# Substitutions in a minibinder against the TNase-like domain of SND1

A tyrosine on one strand of the target, ringed by binder side chains, is the landmark of this site. The target is the TNase-like domain of human staphylococcal nuclease domain-containing protein 1 (SND1), and the binder has 93 residues and four helices. All structures and binding effects here are computed predictions, and none was measured in an experiment.

Target sequence: KPVNAIIEHVRDGSVVRALLLPDYYLVTVMLSGIKCPTFRREADGSETPEPFAAEAKFFTESRLLQRDVQIILESCHNQNILGTILHPNGNITELLLKEGFARCVDWSIAVYTRGAEKLRAAERFAKERRLRIWRD

Starting binder: SKIKELDERFKKWGKEQEKKHKGKPASKENFEALKKFIKENPGGSQEDFRKLFKKYPLRKRFKSKEEAEAYLKERRKKTREYQKEYRRLLREQ

Folding the sequences together gives this model.
């Protein structure tokens, strides 16, 4: 069942920090089944974005940051929660794929509870249209 | 760029808040308990999760509910200001 939460911070398009209500536990939530481009930490402490990392992050920020959401807790991996975030305007996991901001990943799609075939279809939609990460 | 400067200021504010309200990391054992519960209770209710977290708490950043609510009020204000300015700068490009 979904847990009520507030999205406090967006690390990249598919990784957020959330406060689980009612006790305000802070967790890192990775969206089950996908991975967005991320920011690589360099030796000097700076971060270098992968192509489209900033855009994917903003896509997620504009929709979820500081929002009251519900999160389906689907598993844990290395002290991170794998989950799906529910919002009235749609499932951000599918939207990120369909917009070309994310790839499906085999190791976590197995725990995704909302129909893995829908994620694969959203990914195909973006690939066929050469959107963003698929442009080359 | 002005957008990069805006992002840097917002990020800096966020890092300052993280240090101020750091809390203790949850143990690996508590995450394993959560993972096991999820696997064994696919229909678990919000009340079941609440009971689980009482026994196996996760990271808590705040000393009280009041502190958390004050932080959230300030963070929401900062976030609104950031998003308004970001959209404004995008229109100017």

Each mutant is made from, and compared with, the best design so far, called the template.

## G44Y

Q: Binder Gly44, in the loop between helices 2 and 3, shares a backbone hydrogen bond with target Lys1. What does tyrosine do here?

A: It is predicted to be very harmful, and the template stays. The mutant cannot be placed reliably on the target, so its contacts are unknown. The loop may be unable to accommodate a bulky ring.

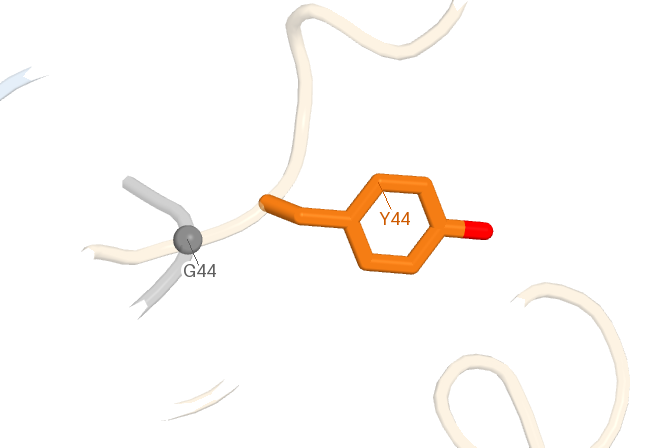
G44Y with the old binder laid onto the new pose, old side chain gray and new one orange; target residues, blue in other close-ups, are too distant to draw. Only one of the repeated predictions is pictured each time, with dashes for its possible hydrogen bonds; a bond that most other predictions lack is treated as absent in the text.

## F49Y

Q: Phe49, on binder helix 3, rests against target Val3 and Leu73. Does adding a hydroxyl matter?

A: The substitution is predicted to be slightly helpful and enters the template. Tyr49 keeps both partners, and binder Gln46 now also meets target Val3. The retained ring probably suits this hydrophobic patch, though the contacts show no role for the hydroxyl.

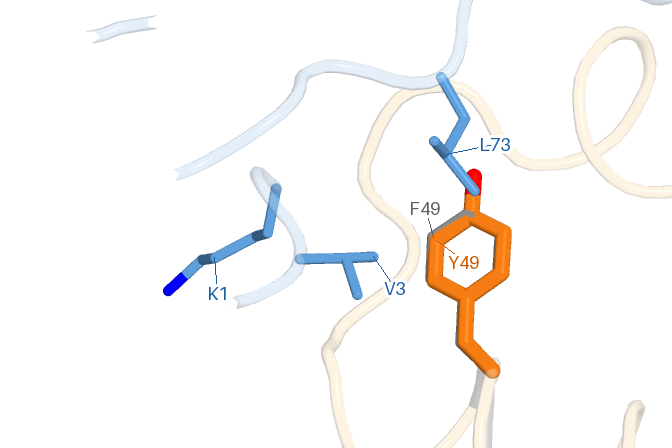
F49Y beside target Lys1, Val3 and Leu73.

## R50Y

Q: Arg50, on binder helix 3, only grazes target Pro22 and Asp23. How does tyrosine compare?

A: It is predicted to be harmless but no better, so arginine stays. The ring lies against target Pro22, and binder Phe53 gains a backbone hydrogen bond to target Tyr25. These additions apparently contribute little.

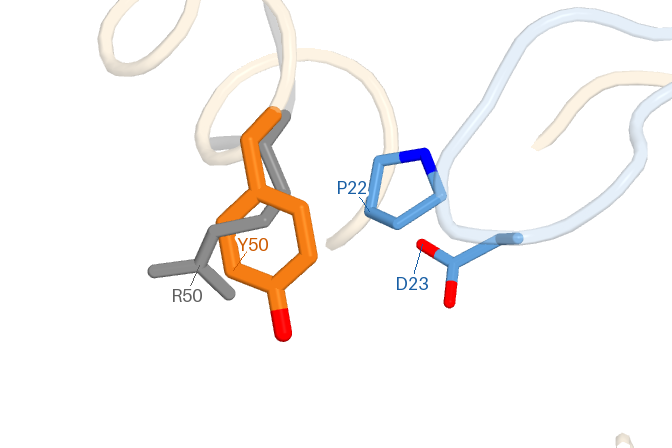
R50Y near target Pro22 and Asp23.

## Y86M

Q: Tyr86, on binder helix 4, leans on target Phe58. What if it becomes methionine?

A: The exchange is predicted to be harmless, leaving the template as it is. Met86 finds no lasting partner, which suggests that the aromatic pairing is dispensable.

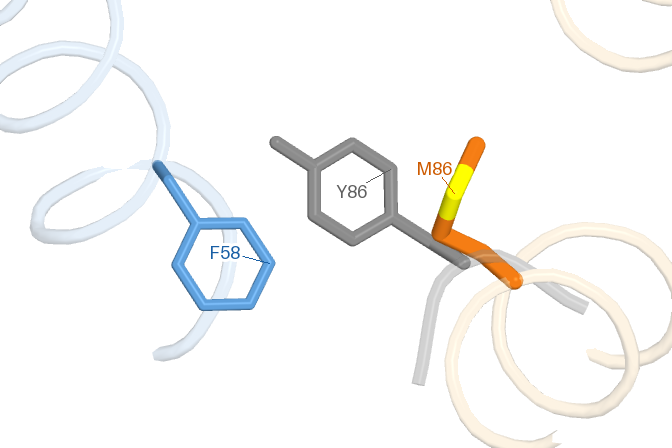
Y86M with target Phe58.

## T79Y

Q: Thr79, on binder helix 4, touches target Leu65 and Gln66. What follows from a much larger tyrosine?

A: The predicted effect is neutral, and threonine remains. Tyr79 touches only Leu65, while binder Arg76 loses its hydrogen bond to target Gln66 and its salt bridge with Asp68. A new backbone hydrogen bond from binder Phe53 to target Tyr25 may partly compensate.

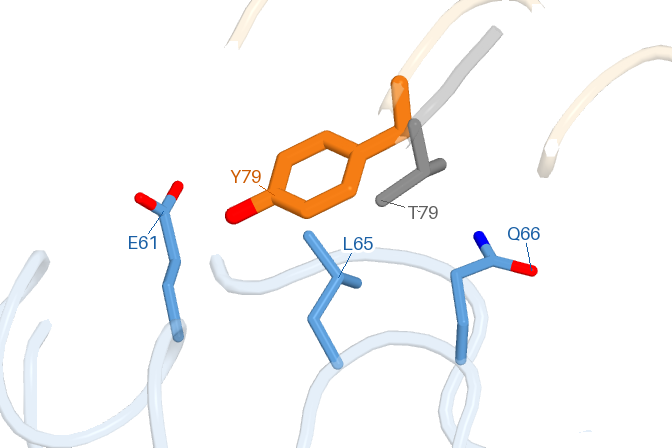
T79Y among target Glu61, Leu65 and Gln66.

## S45D, A68F and Y82R

Q: Binder loop residue Ser45 brushes target Lys1. On helix 4, Ala68 contacts target Tyr24 and Tyr82 just reaches target Glu61. How do aspartate, phenylalanine and arginine fare in their places?

A: Together they are predicted to be strongly harmful, and none is kept. Asp45 meets Lys1, and Phe68 spreads over target Ile6, Leu19 and Tyr24. Arg82 forms a salt bridge with Glu61 but sits near target Lys57. Charge repulsion is one possible cause, and crowding is another, since binder Leu72 loses target Leu19. No substitution can be blamed individually.

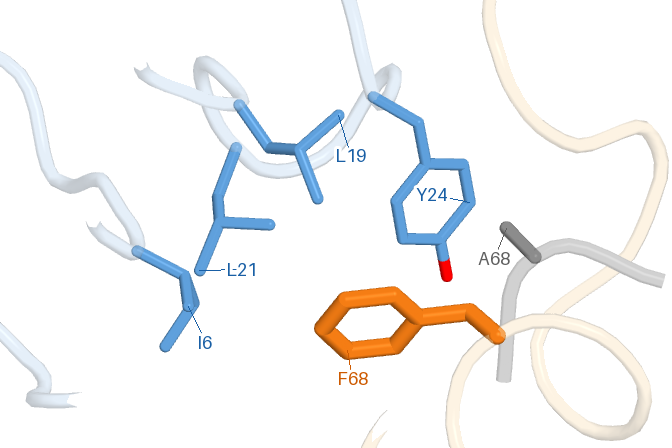
A68F with target Ile6, Leu19, Leu21 and Tyr24.

## R59M

Q: Arg59, in the binder loop before helix 4, touches target Leu26 and pairs with its backbone, close to the positive target Arg17. Does uncharged methionine change anything?

A: Little changes: it is predicted to be harmless and is not adopted. Met59 keeps both interactions with Leu26 and removes the like-charge pairing, while binder Glu18 loses its salt bridge to Arg17. The backbone probably matters more here than the side chain.

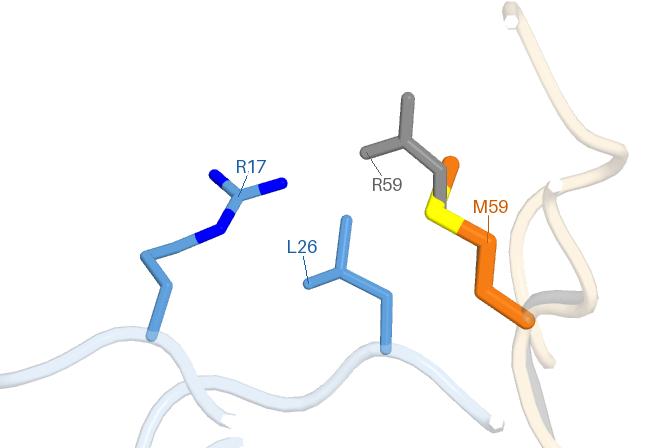
R59M beside target Arg17 and Leu26.

## L34I

Q: Leu34, on binder helix 2, sits against target Cys76 and Ile81. What about its isomer, isoleucine?

A: Isoleucine is predicted to be harmless, without earning a place in the template. It holds Cys76 but lets go of Ile81, so this patch seems to tolerate a small change in hydrophobic shape.

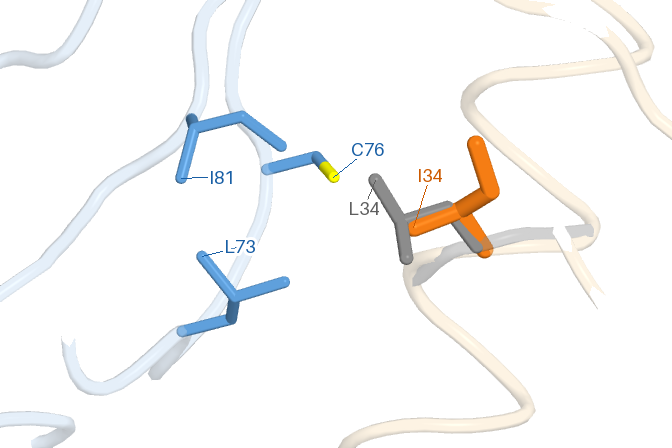
L34I with target Leu73, Cys76 and Ile81.

## P42Y

Q: Pro42, in the binder loop after helix 2, makes glancing contact with target Lys1. What happens with tyrosine?

A: This substitution is predicted to be severely harmful and is discarded. The binder shifts, with Tyr42 touching target Pro2 and hydrogen bonding to target Arg114. Binder Lys11 and Phe31 lose target Glu47 and Gln79, respectively. Proline's rigidity may help the loop position the helices.

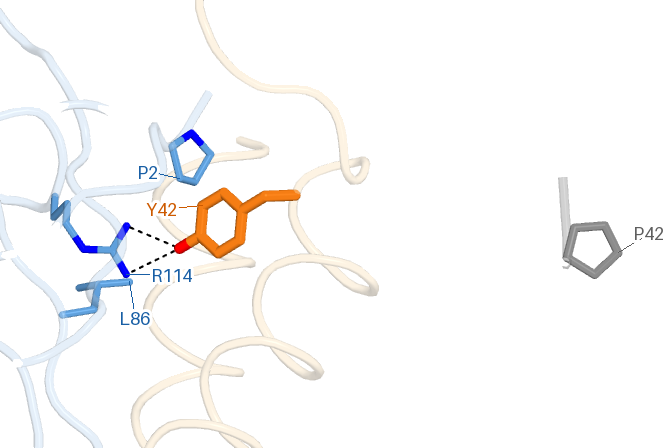
P42Y with target Pro2, Leu86 and Arg114, the old binder laid onto the new pose.

## K35F, G44W and R59W

Q: Lys35, on binder helix 2, contacts target Cys76, while loop residues Gly44 and Arg59 pair with the backbones of target Lys1 and Leu26. What if all become aromatic?

A: The combination is predicted to be very harmful, so the template stands. Phe35 covers target Ser75, Cys76, Asn80 and Ile81, while binder Leu34 loses Cys76 and Ile81. Both tryptophans keep their backbone bonds, with Trp44 reaching target Leu73 and Trp59 target Arg17. Bulk at position 44 is a plausible cause, given G44Y, but displacement of Leu34 could also contribute.

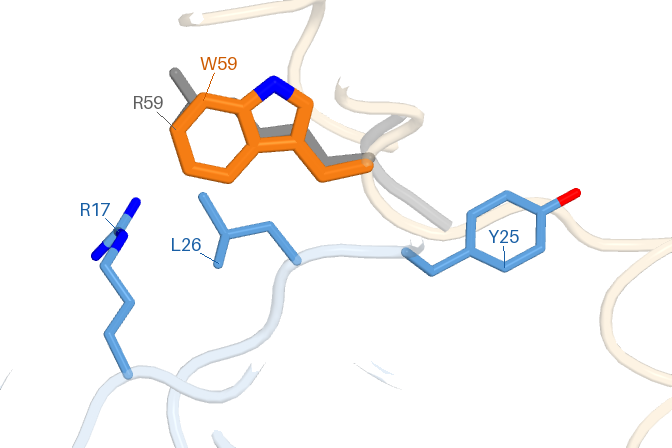
R59W with target Arg17, Tyr25 and Leu26.

## G44S, Y49R and R59W

Q: Binder Gly44 and Arg59 make those same backbone bonds, and Tyr49 covers target Val3 and Leu73. What comes of serine at 44, arginine at 49 and tryptophan at 59?

A: This set is predicted to be harmless overall and is not carried forward. Ser44 loses the bond to target Lys1, Arg49 touches Leu73 and hydrogen bonds to its backbone, and Trp59 holds target Leu26. Unless the effects cancel, this suggests that tryptophan is tolerated at 59 and that small size at 44 matters more than the hydrogen bond.

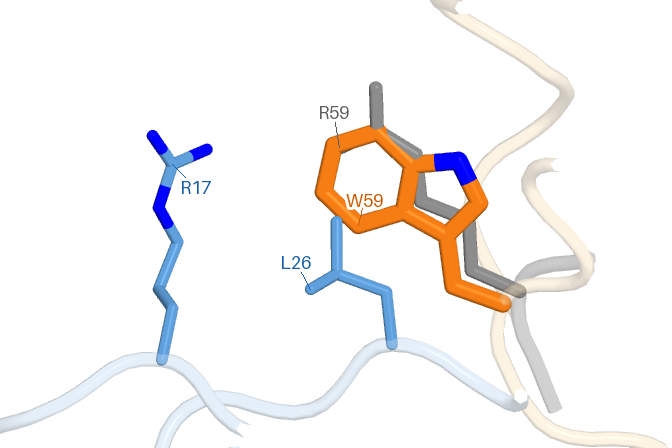
R59W next to target Arg17 and Leu26.

## F31M, E69Q and Y86R

Q: Phe31, on binder helix 2, contacts target Gln79. On helix 4, Glu69 skims target Tyr24 and Tyr86 meets target Phe58. How do methionine, glutamine and arginine compare?

A: Jointly they are predicted to be helpful, and the mutant becomes the template. Each new residue keeps its predecessor's partner. Elsewhere, binder Phe10 gains target Leu65, and binder Gln46 bonds to the backbone of target Asn4. The contacts neither explain the gain clearly nor single out one substitution.

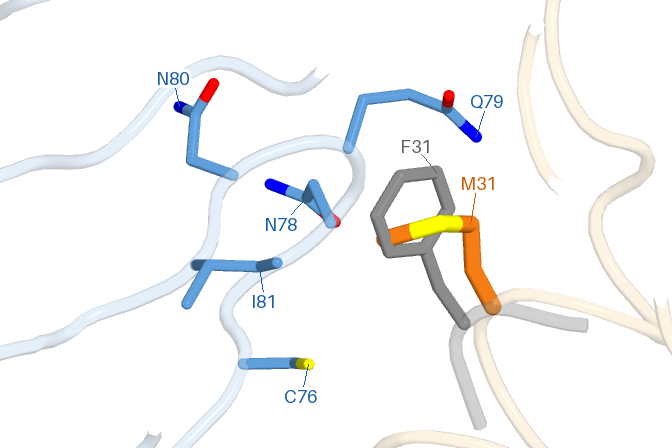
F31M with target Cys76, Asn78, Gln79, Asn80 and Ile81.

## K11R, A26G and E40K

Q: Lys11, on binder helix 1, forms a salt bridge with target Glu47 near target Lys57. Binder loop residue Ala26 grazes target Gln79, and Glu40 on helix 2 has no regular partner. What do arginine, glycine and lysine bring?

A: Their net effect is predicted to be neutral, and the template is unchanged. Arg11 pairs with target Glu61 instead and remains near Lys57, while Gly26 and Lys40 make no stable contact. Trading one salt bridge for another probably gains little.

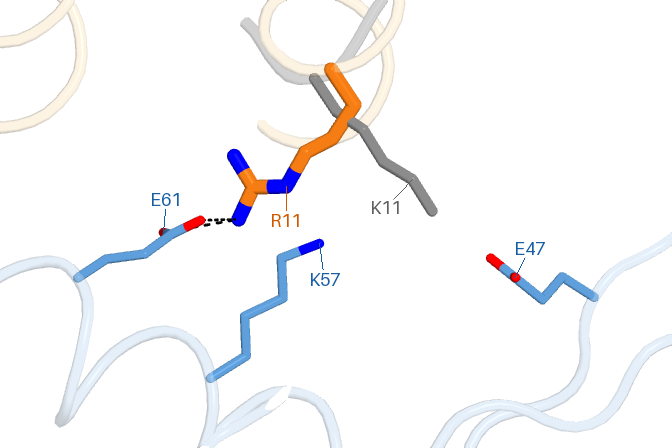
K11R among target Glu47, Lys57 and Glu61.

## A26Q

Q: Ala26, in the binder loop before helix 2, scarcely reaches target Gln79. What does glutamine do there?

A: It is predicted to be slightly helpful and joins the template. Binder Gln26 hydrogen bonds to the backbone of target Leu26, and binder Lys28 gains contact with Gln79. The longer polar side chain probably helps by reaching a backbone group that alanine cannot.

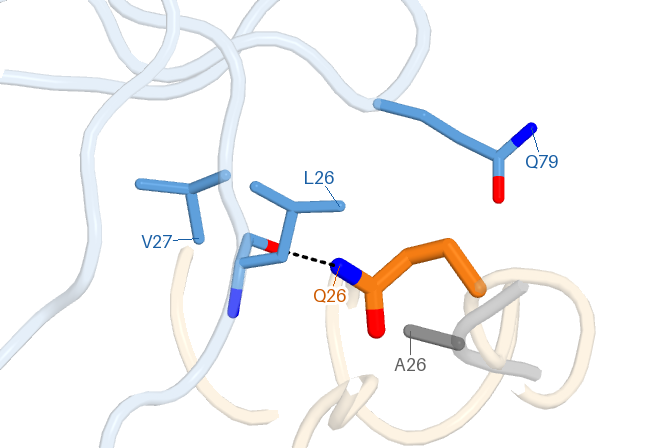
A26Q with target Leu26, Val27 and Gln79.

## S27K

Q: Ser27, in the same binder loop, lightly touches target Gln79. Does lysine make a difference?

A: Lysine is predicted to be harmless, with no advantage, so serine stays. Lys27 also only brushes Gln79, and its charge apparently finds no use.

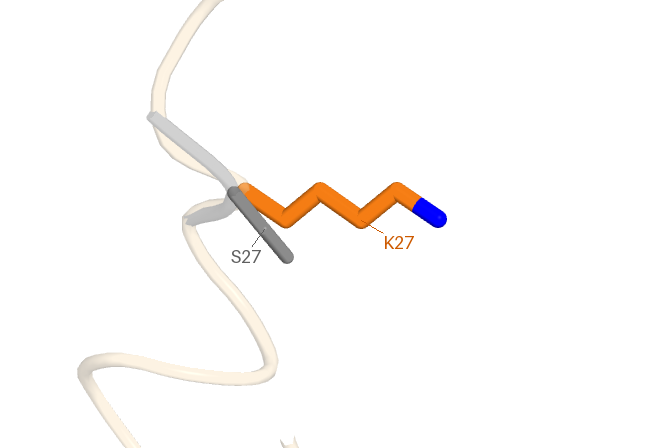
S27K, with no target residue near enough to draw.

## M31F

Q: Met31, on binder helix 2, rests on target Gln79. What if phenylalanine returns?

A: The reversal is predicted to be harmless, and the template keeps methionine. Phe31 contacts target Cys76, Asn78, Gln79, Asn80 and Ile81, while binder Lys28 and Ile38 lose target Gln79 and Ser75, respectively. Since either residue serves, the earlier joint gain more likely involves E69Q, Y86R or both.

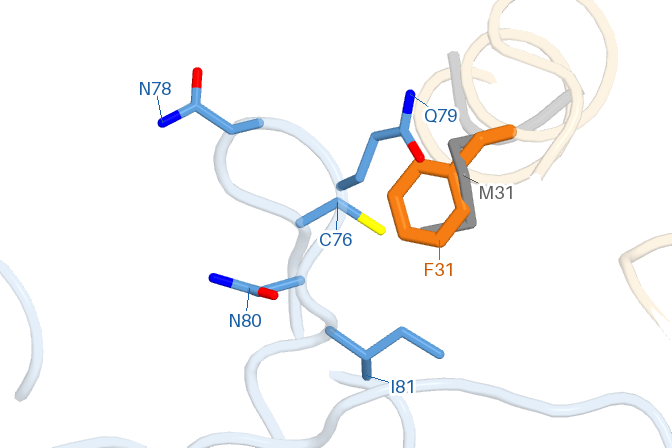
M31F beside target Cys76, Asn78, Gln79, Asn80 and Ile81.

## L34Y, R61D and R76H

Q: Binder Leu34 touches target Cys76 and Ile81. Loop residue Arg61 lies on target Leu26, near Arg17, and forms a salt bridge with target Glu8. Arg76, on helix 4, contacts target Gln66 and bonds to its backbone. How do tyrosine, aspartate and histidine fare?

A: The mutant is predicted to be strongly harmful to binding and is set aside. Tyr34 keeps only Cys76, Asp61 loses the salt bridge, and His76 bonds to the backbone of target Ile7 instead. Binder Gln26 also loses its hydrogen bond. Putting a negative charge near target Glu8 is a plausible cause, but the three effects cannot be separated.

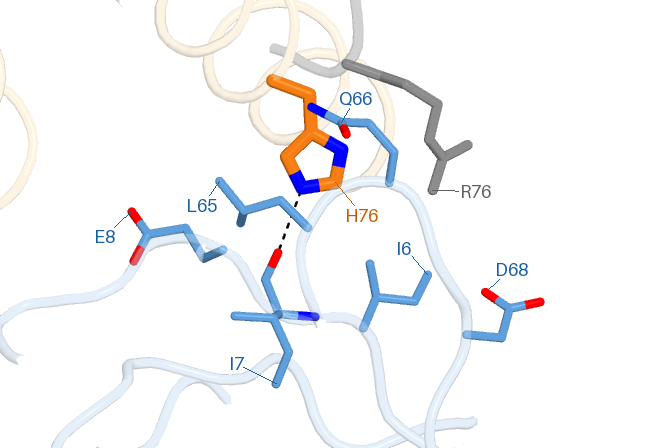
R76H with target Ile6, Ile7, Glu8, Leu65, Gln66 and Asp68.

## The resulting design

The best design is the A26Q mutant, which also carries F49Y, F31M, E69Q and Y86R. It is predicted to be far better than the start, and its interface is modelled with confidence.

Final binder: SKIKELDERFKKWGKEQEKKHKGKPQSKENMEALKKFIKENPGGSQEDYRKLFKKYPLRKRFKSKEEAQAYLKERRKKTREYQKERRRLLREQ

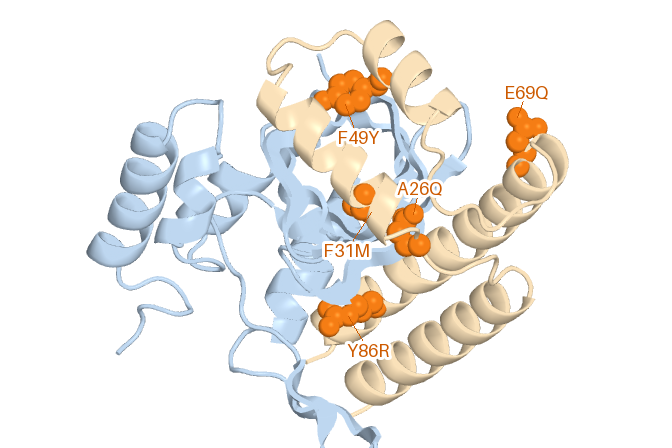
The final complex, with the target pale blue, the binder pale orange and side chains that differ from the start as orange spheres.

## What this target wants from a binder

The modelled interface centres on target Tyr24, Tyr25 and Leu26. Binder Phe53, Pro57, Leu58 and Lys60 surround Tyr25, and the backbone at position 59 pairs with Leu26. Binder Phe62, Ala68 and Leu72 cover the hydrophobic patch of target Ile6, Leu19 and Tyr24, while binder Arg61, Tyr71 and Arg75 engage target Glu8. Most of these positions are never varied alone, so their importance is inferred from contacts.

The predictions slightly favor tyrosine at binder position 49, against target Val3 and Leu73, and glutamine at 26, within reach of the target backbone. They favor Met31, Gln69 and Arg86 as a group, although phenylalanine serves equally at 31. Leucine or isoleucine suits position 34, and positions 27, 50, 59 and 79 accept the single substitutions tried without benefit.

The predictions also favor keeping proline at 42 and a small residue at 44, and avoiding aromatic rings at either. More tentatively, because the evidence comes from combined substitutions, they disfavor extra bulk at 34, 35 and 68 and a negative charge at 61. Additional contacts alone do not reliably improve predicted binding.